Designing a minibinder against a bacterial DUF4397 domain-containing protein

Target sequence: MAFPLYTAPRNGLNNASAFQVSGIPYITGAVGALSGVELRFQFPFVSRSITVINRAATDIRIYFNSSTSGRVITGSHYITLSEARDSITMNVKAKEIYVMPIAGAGDFEIYAELTTIRADEMFTLTGSGLTQ

Starting binder, 94 residues: GYKNTFRNAQLLDDEKPELTIEFSFDGDKLNLKVEKDKNVEVEIDGNTVIWKYEDDGEDYTATITITKDDDGRPLIDILPSDNMYGILPSFEAQ

The predicted pose of the binder on its target:
């Protein structure tokens, strides 16, 4: 007689519990980031939330696919933080985030709450409101 | 051209190590120069600079890749190794 083997469920993009538990902190950012140069910050795990904090009085653009991917810029699929201490918290699943300063050097901080879902399981964000 | 200095905030020793990447594009050709503190170990492969470091007995990488988007705008891509858990490194770009 053989006993069944127990296997624990894996966390995946469709598991609500993976996004309801507290995340693992991931903190990064830039000082003196070059105006007009895209910075792509990749995460090792899929986020459940991302906070960006502007630390200079220069505009930074925040978006989820390269600025040339479809209509990110012409479709205005980015958020702009314009003042020091401006911040945004986004409760989103993402493997990456883009930040680009405009008309001046950028100082900013990024705080992501990461799940245990590996980034290679996450698809590239595209579509209406993101690239179209 | 462009000049970026990166500091590894995970390494909180007396001497915070720095890595400076200078780059420019001549058409499609990337010109890249790396300056670093002598305790910084990097591997350079074309447009990619891999910062290798050890902390608390574990090996880490931060991979910095420099490309040009379709509009000719530079893109700096920063990828940490996937063995990170808990406290993650911070980088400063200049």
């Amino acid at each position: 007689m053989a006993f069944p083997l127990y296997t624990a469920p894996r966390n995946g993009l469709n598991n609500a519990s993976a996004f309801q538990v507290s995340g693992i902190p991931y903190i990064t950012g830039a000082v003196g980031a070059l105006s007009g140069v895209e910075l792509r910050f990749q995460f090792p795990f899929v986020s459940r939330s991302i906070t960006v904090i502007n630390r200079a009085a220069t505009d930074i653009r925040i978006y989820f696919n390269s600025s040339t991917s479809g209509r990110v810029i012409t479709g205005s699929h980015y958020i702009t933080l314009s003042e020091a201490r401006d911040s945004i918290t986004m409760n989103v699943k993402a493997k990456e985030i883009y930040v680009m300063p405009i008309a001046g050097a950028g100082d900013f901080e990024i705080y992501a709450e990461l799940t245990t879902i590996r980034a290679d399981e996450m698809f590239t964000l595209t579509g209406s409101g993101l690239t179209q | 051209g462009y000049k970026n200095t990166f500091r590894n905030a995970q390494l909180l020793d007396d001497e915070k190590p720095e890595l400076t990447i200078e780059f420019s594009f001549d058409g499609d050709k990337l010109n890249l120069k790396v300056e670093k503190d002598k305790n910084v170990e990097v591997e350079i492969d074309g447009n990619t600079v891999i910062w290798k470091y050890e902390d608390d007995g574990e090996d880490y990488t931060a991979t910095i890749t420099i490309t040009k988007d379709d509009d000719g705008r530079p893109l700096i891509d920063i990828l940490p190794s996937d063995n990170m858990y808990g406290i993650l490194p911070s980088f400063e770009a200049q």

The site centres on two stretches of target strand, I24 to A33 and E38 to Q42, with nearby loops. Binder strand 7 pairs backbone to backbone with the second stretch, while strand 8 lies by the first. All structures and binding outcomes here are predicted by computation rather than measured. Each design is made from the best so far, called the reference, and compared with it.

1. P80K, L88M and S90D replace a proline against target Y26 and P44, a leucine against Y26, and a serine hydrogen-bonded to the I27 backbone. Does this design bind better or worse than the reference? Result: Far worse, by prediction. No reliable pose emerges, so the new contacts are unknown, and no single substitution can be blamed.

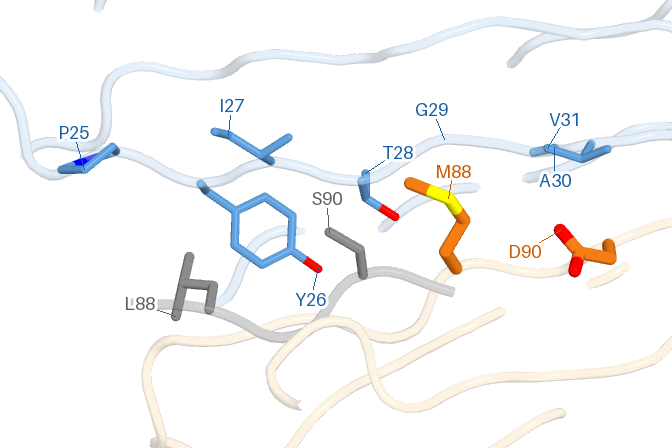
L88M and S90D laid onto the earlier pose by target P25 to V31, with old side chains gray, new ones orange and target residues blue. Each close-up shows one of several predicted models, with close polar atoms joined by dashes; a bond that most other predictions lack is treated as absent in the text.

2. R73K and P80Y alter strand 7, where R73 hydrogen-bonds to target S67 and touches M100, and P80 meets target Y26 and P44. Can this design out-bind the reference? Result: No, it is predicted to fall far short. The pose is again uncertain. Both designs so far remove P80, which hints that it matters, though neither isolates it.

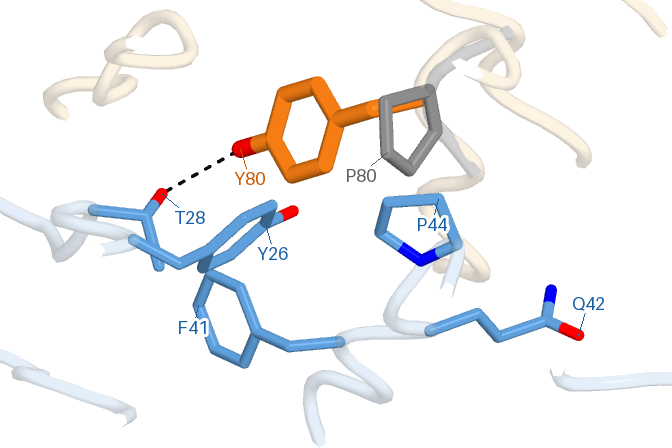
P80Y with target Y26, F41, Q42 and P44.

3. P89V replaces a strand 8 proline that only grazes target Y26 and I27. How is the favorability of binding affected? Result: It goes down sharply in the model. V89 touches target A30 and pairs with the V31 backbone, but the pose shifts, and binder D69, D70 and L88 lose contacts with target S67, T68 and Y26, respectively. Those losses may outweigh the new pairing.

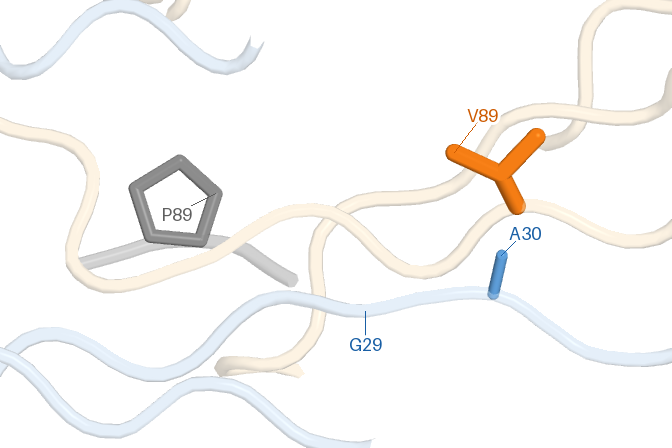
P89V by target G29 and A30, with the old binder laid onto the new pose.

4. L75T puts a small polar side chain in place of a strand 7 leucine resting on target E38. Is binding better or worse? Result: Worse; predicted binding drops steeply. T75 hydrogen-bonds to E38, yet the binder shifts and loses contacts at target S67 and T68. Leucine's shape may seat the strand better than a hydrogen bond does.

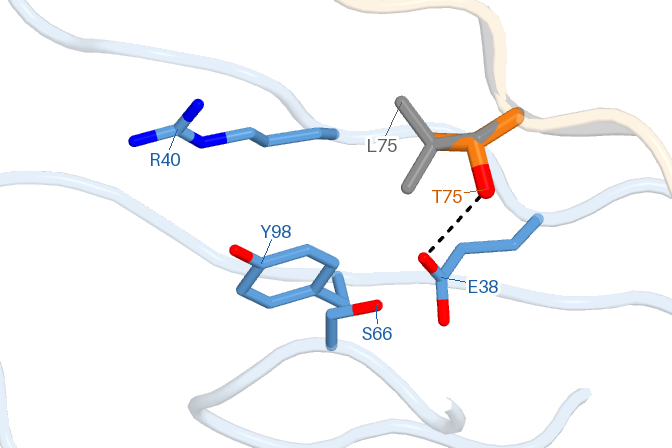
L75T with target E38, R40, S66 and Y98.

5. S90E replaces the strand 8 serine that hydrogen-bonds to the backbone of target I27. Can it beat the reference? Result: No, its computed binding is much weaker. E90 lies against target V31 in a shifted pose, with losses like those of design 3. The serine probably helps hold the starting arrangement.

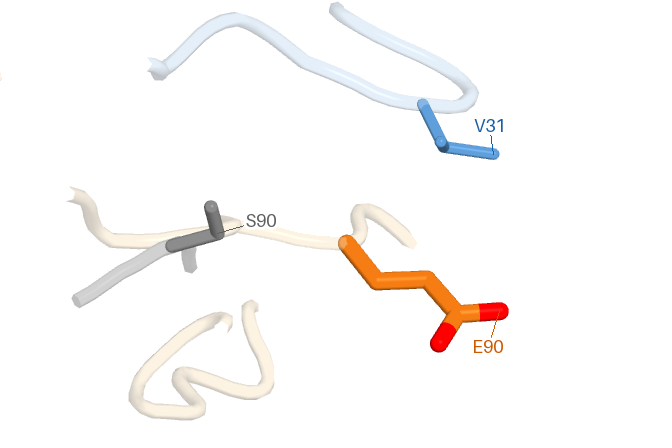
S90E by target V31, with the old binder laid onto the new pose.

6. N4F, D69L and D82E come together. N4 in strand 1 grazes target L34; D69 in strand 6 hydrogen-bonds to target S67, touches T68 and sits near E38; loop residue D82 forms a salt bridge with target R118. What happens to the favorability of binding? Result: It is predicted to go up, and this becomes the reference. L69 rests on target E38 and T68, E82 keeps the bridge and adds target P44 and F45, and F4 makes no lasting contact. Relief of charge repulsion and glutamate's longer reach are both plausible causes, but neither is isolated.

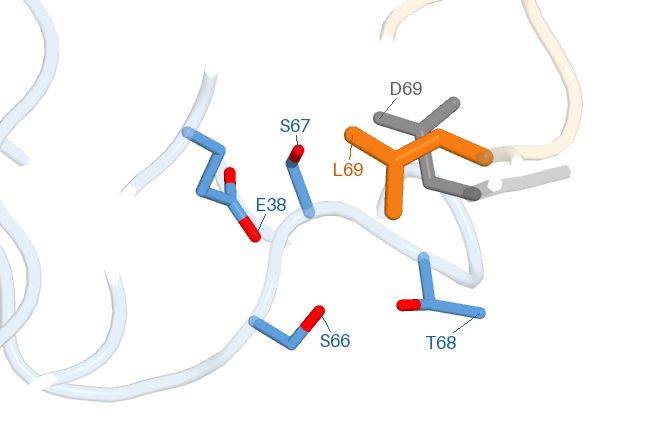
D69L with target E38, S66, S67 and T68.

7. P74R replaces a strand 7 proline that touches target V37 and pairs with the E38 backbone. Does it bind better or worse? Result: Worse; modelled binding drops. R74 keeps both contacts, so they do not explain the loss. Proline's rigidity may help shape the strand.

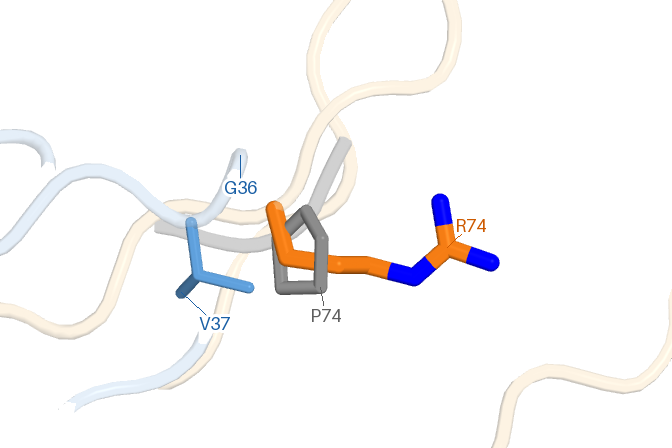
P74R with target G36 and V37.

8. E58T, L75G and Q94L change a strand 6 residue off the interface, the leucine on target E38, and the last residue, which brushes target L34. Can this design out-bind the reference? Result: No, it is expected to fall short. G75 hardly reaches E38, and T58 and L94 make no stable contact. Lost leucine packing is a likely cause, though not separated from the other changes.

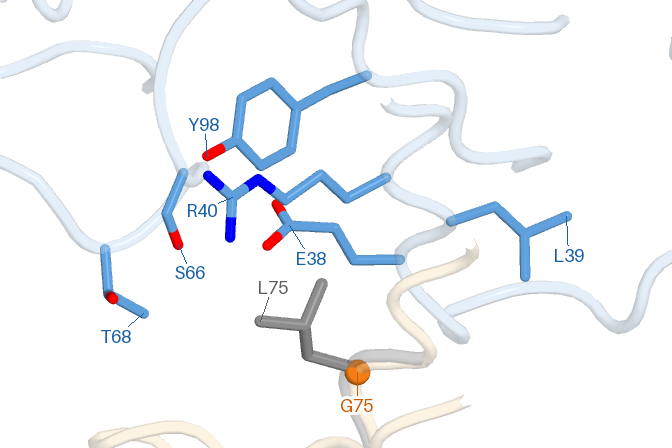
L75G with target E38, L39, R40 and Y98.

9. D77Y replaces the strand 7 aspartate that forms a salt bridge with target R40 and a hydrogen bond with Q42. How does the favorability of binding respond? Result: It falls greatly in the prediction. Y77 touches both residues and still hydrogen-bonds to Q42, but the salt bridge is gone, suggesting that charge matters more than bulk here.

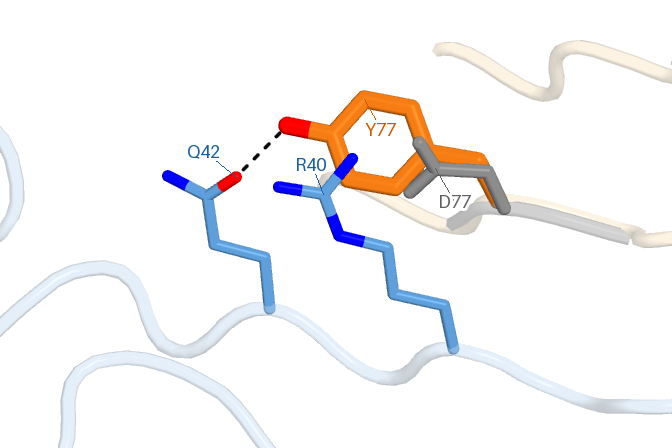
D77Y with target R40 and Q42.

10. E58R reverses a charge off the interface, and Y85F takes the hydroxyl from a loop tyrosine lying on target I24. Is binding better or worse? Result: Neither; it is predicted to be about the same, and the reference stays. Neither new residue holds a target contact, so the I24 contact seems to be worth little.

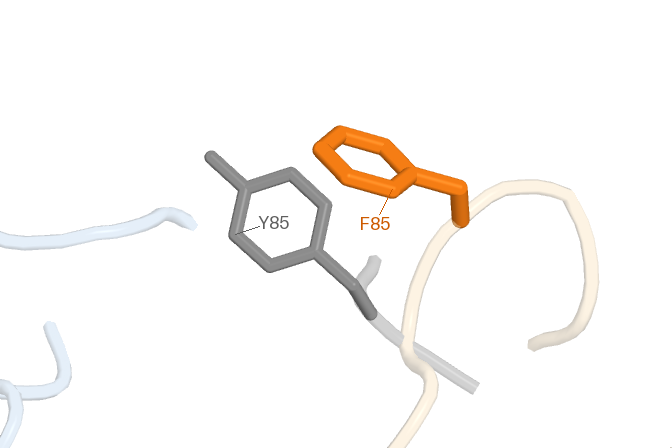
Y85F, with the old binder laid onto the new pose and no target residue near enough to draw.

11. E58Q neutralizes the same glutamate, which has no regular partner on the target. Can it beat the reference? Result: No, it ties in the model and is not kept. Q58 also finds no partner, consistent with a position that contributes little.

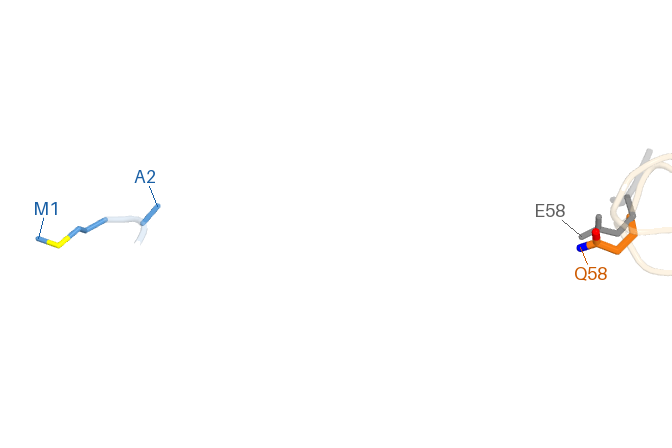
E58Q with target M1 and A2.

12. P89V is now made on design 6, where the proline lightly touches target T28 and G29. How is the favorability of binding affected? Result: It goes up by prediction, giving a new reference. V89 pairs with the backbone of target G29 and V31 and rests on A30. Binder I87 gains target F41, and binder F91 gains target L34 and V37. Valine has the backbone NH that proline lacks, which likely extends strand pairing. The contrast with design 3 may arise because strand 8 already sits nearer this alignment.

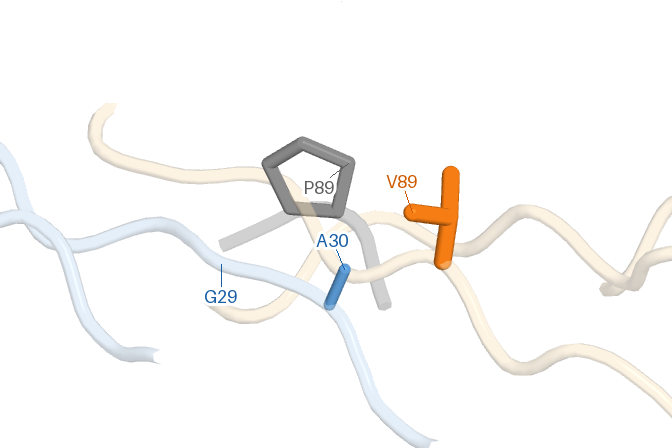
P89V by target G29 and A30, with the old binder laid onto the new pose.

13. L75Y puts an aromatic ring in place of the leucine on target E38. Does it bind better or worse? Result: Much worse, as computed. Y75 touches target E38 and R40, while binder I87 loses target F41. Taken with threonine and glycine, this suggests that a medium-sized aliphatic side chain fits best.

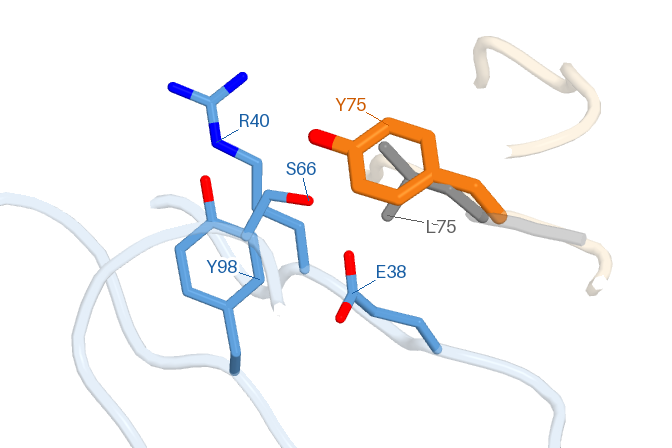
L75Y with target E38, R40, S66 and Y98.

14. D77Q swaps the aspartate that engages target R40 and Q42 for a neutral amide. Can it out-bind the reference? Result: No, predicted binding falls short. Q77 hydrogen-bonds to R40 but loses the salt bridge and the Q42 bond, and binder I87 and F91 lose some packing. As with tyrosine, the missing charge probably matters.

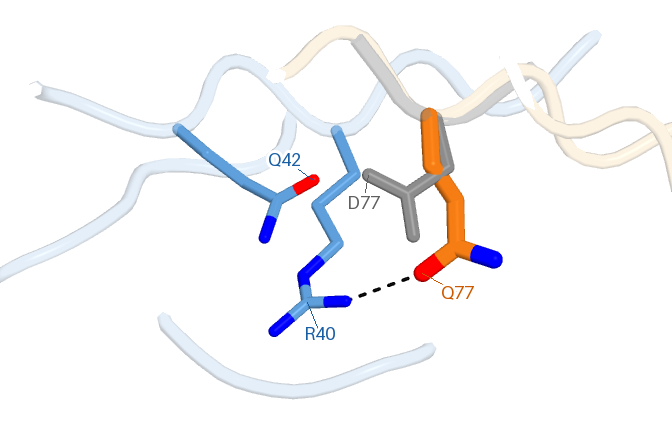
D77Q with target R40 and Q42.

15. Y85K and S90E replace a tyrosine that touches target I24 and pairs with the I27 backbone, and a serine that now just brushes target V31. What happens to the favorability of binding? Result: It rises in the model, and this becomes the reference. K85 keeps the backbone pairing and E90 rests on V31, although binder F91 loses target L34. Unlike in design 5, the serine has no hydrogen bond to give up, which may make its replacement tolerable. Neither substitution can be credited alone.

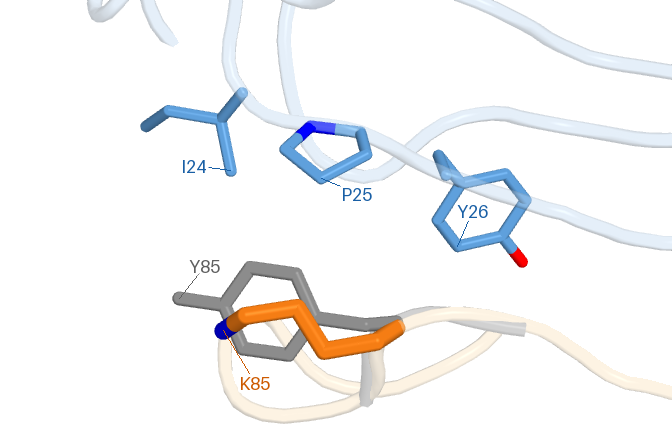
Y85K with target I24, P25 and Y26.

16. L69P replaces the strand 6 leucine lying against target E38 and T68. Is binding better or worse? Result: Worse; expected binding drops sharply. P69 keeps only T68, and binder V89 loses target A30. Proline probably lacks the reach and may distort the strand.

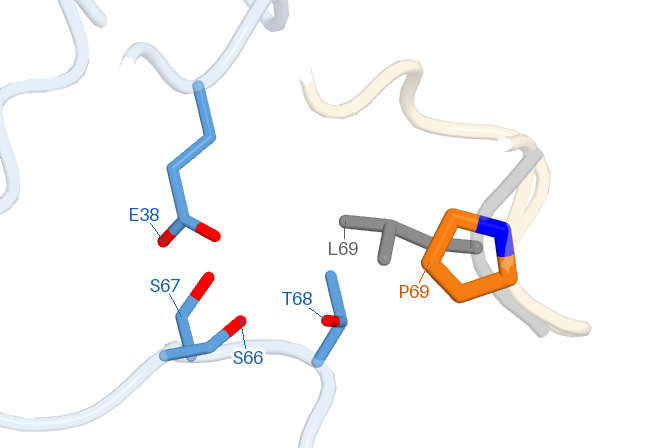
L69P with target E38, S66, S67 and T68.

17. R73Y, D77E and I87H come together. R73 contacts target G36, S67 and M100; D77 engages target R40 and Q42; I87 in strand 8 touches target F41 and bonds through its backbone to T28 and G29. Can this design beat the reference? Result: No, it is predicted to fall far behind. Y73 retains only G36, and E77 keeps the salt bridge but loses Q42. H87 leaves F41 and hydrogen-bonds to target Y26, I27 and T28. Any of these changes could be responsible.

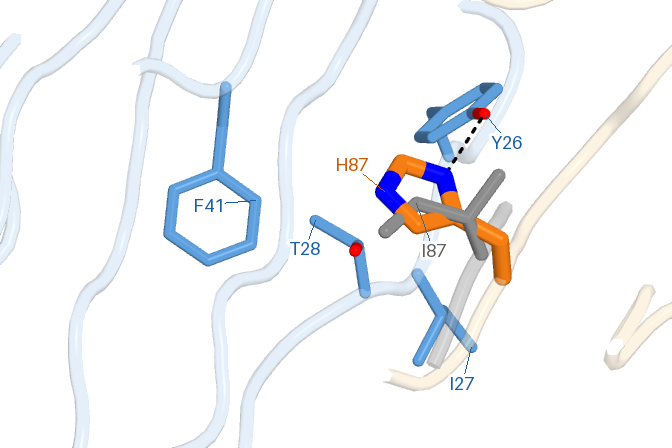
I87H with target Y26, I27, T28 and F41.

18. D77N, M84V and K85G alter the aspartate bridging to target R40, a loop methionine grazing target Y26 and P44, and the lysine paired with target I27. How is the favorability of binding affected? Result: It goes down steeply in the prediction. N77 hydrogen-bonds to target R40 and Q42 without a salt bridge, V84 grazes Y26, and G85 keeps the pairing. Lost charge would fit designs 9 and 14, though a looser loop may contribute.

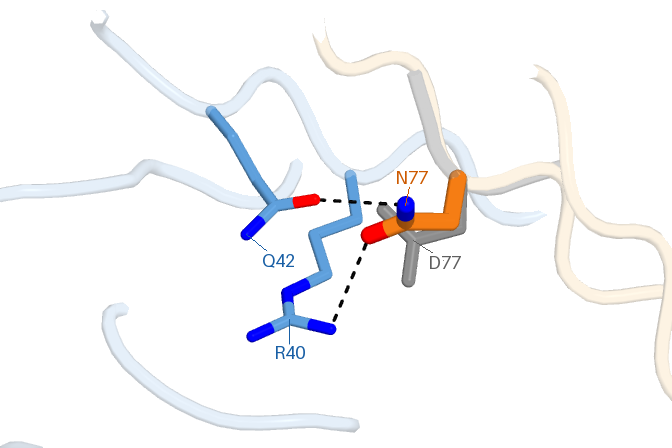
D77N with target R40 and Q42.

The best overall is design 15, carrying N4F, D69L, D82E, Y85K, P89V and S90E. It is predicted to bind far better than the start, and its interface is modelled with confidence.

Final sequence: GYKFTFRNAQLLDDEKPELTIEFSFDGDKLNLKVEKDKNVEVEIDGNTVIWKYEDDGEDYTATITITKLDDGRPLIDILPSENMKGILVEFEAQ

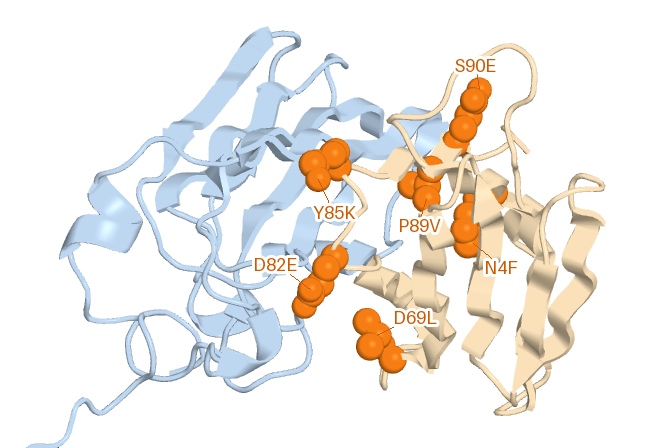
The final complex, with the target pale blue, the binder pale orange and side chains that differ from the start as orange spheres.

The predictions favor a binder that pairs with both target stretches: positions 74, 76 and 78 with target E38, R40 and Q42, and positions 85, 87, 89 and 91 with target I27, G29 and V31. In strand 7 they prefer proline at 74, leucine at 75, and aspartate at 77, which engages both target R40 and Q42. In strand 8, the best design sets hydrophobic I87, V89 and F91 against target F41, A30 and the V37 and L39 patch, respectively.

It also has leucine at 69 beside target E38 and glutamate at 82 reaching target R118, and it retains R73 and P80, though support for these comes mostly from combined substitutions. The predictions disfavor proline at 69, small or aromatic residues at 75, and neutral residues at 77. Valine at 89 and glutamate at 90 depend on context: each sharply weakens predicted binding in the starting design, yet both belong to the best one, where strand 8 sits differently.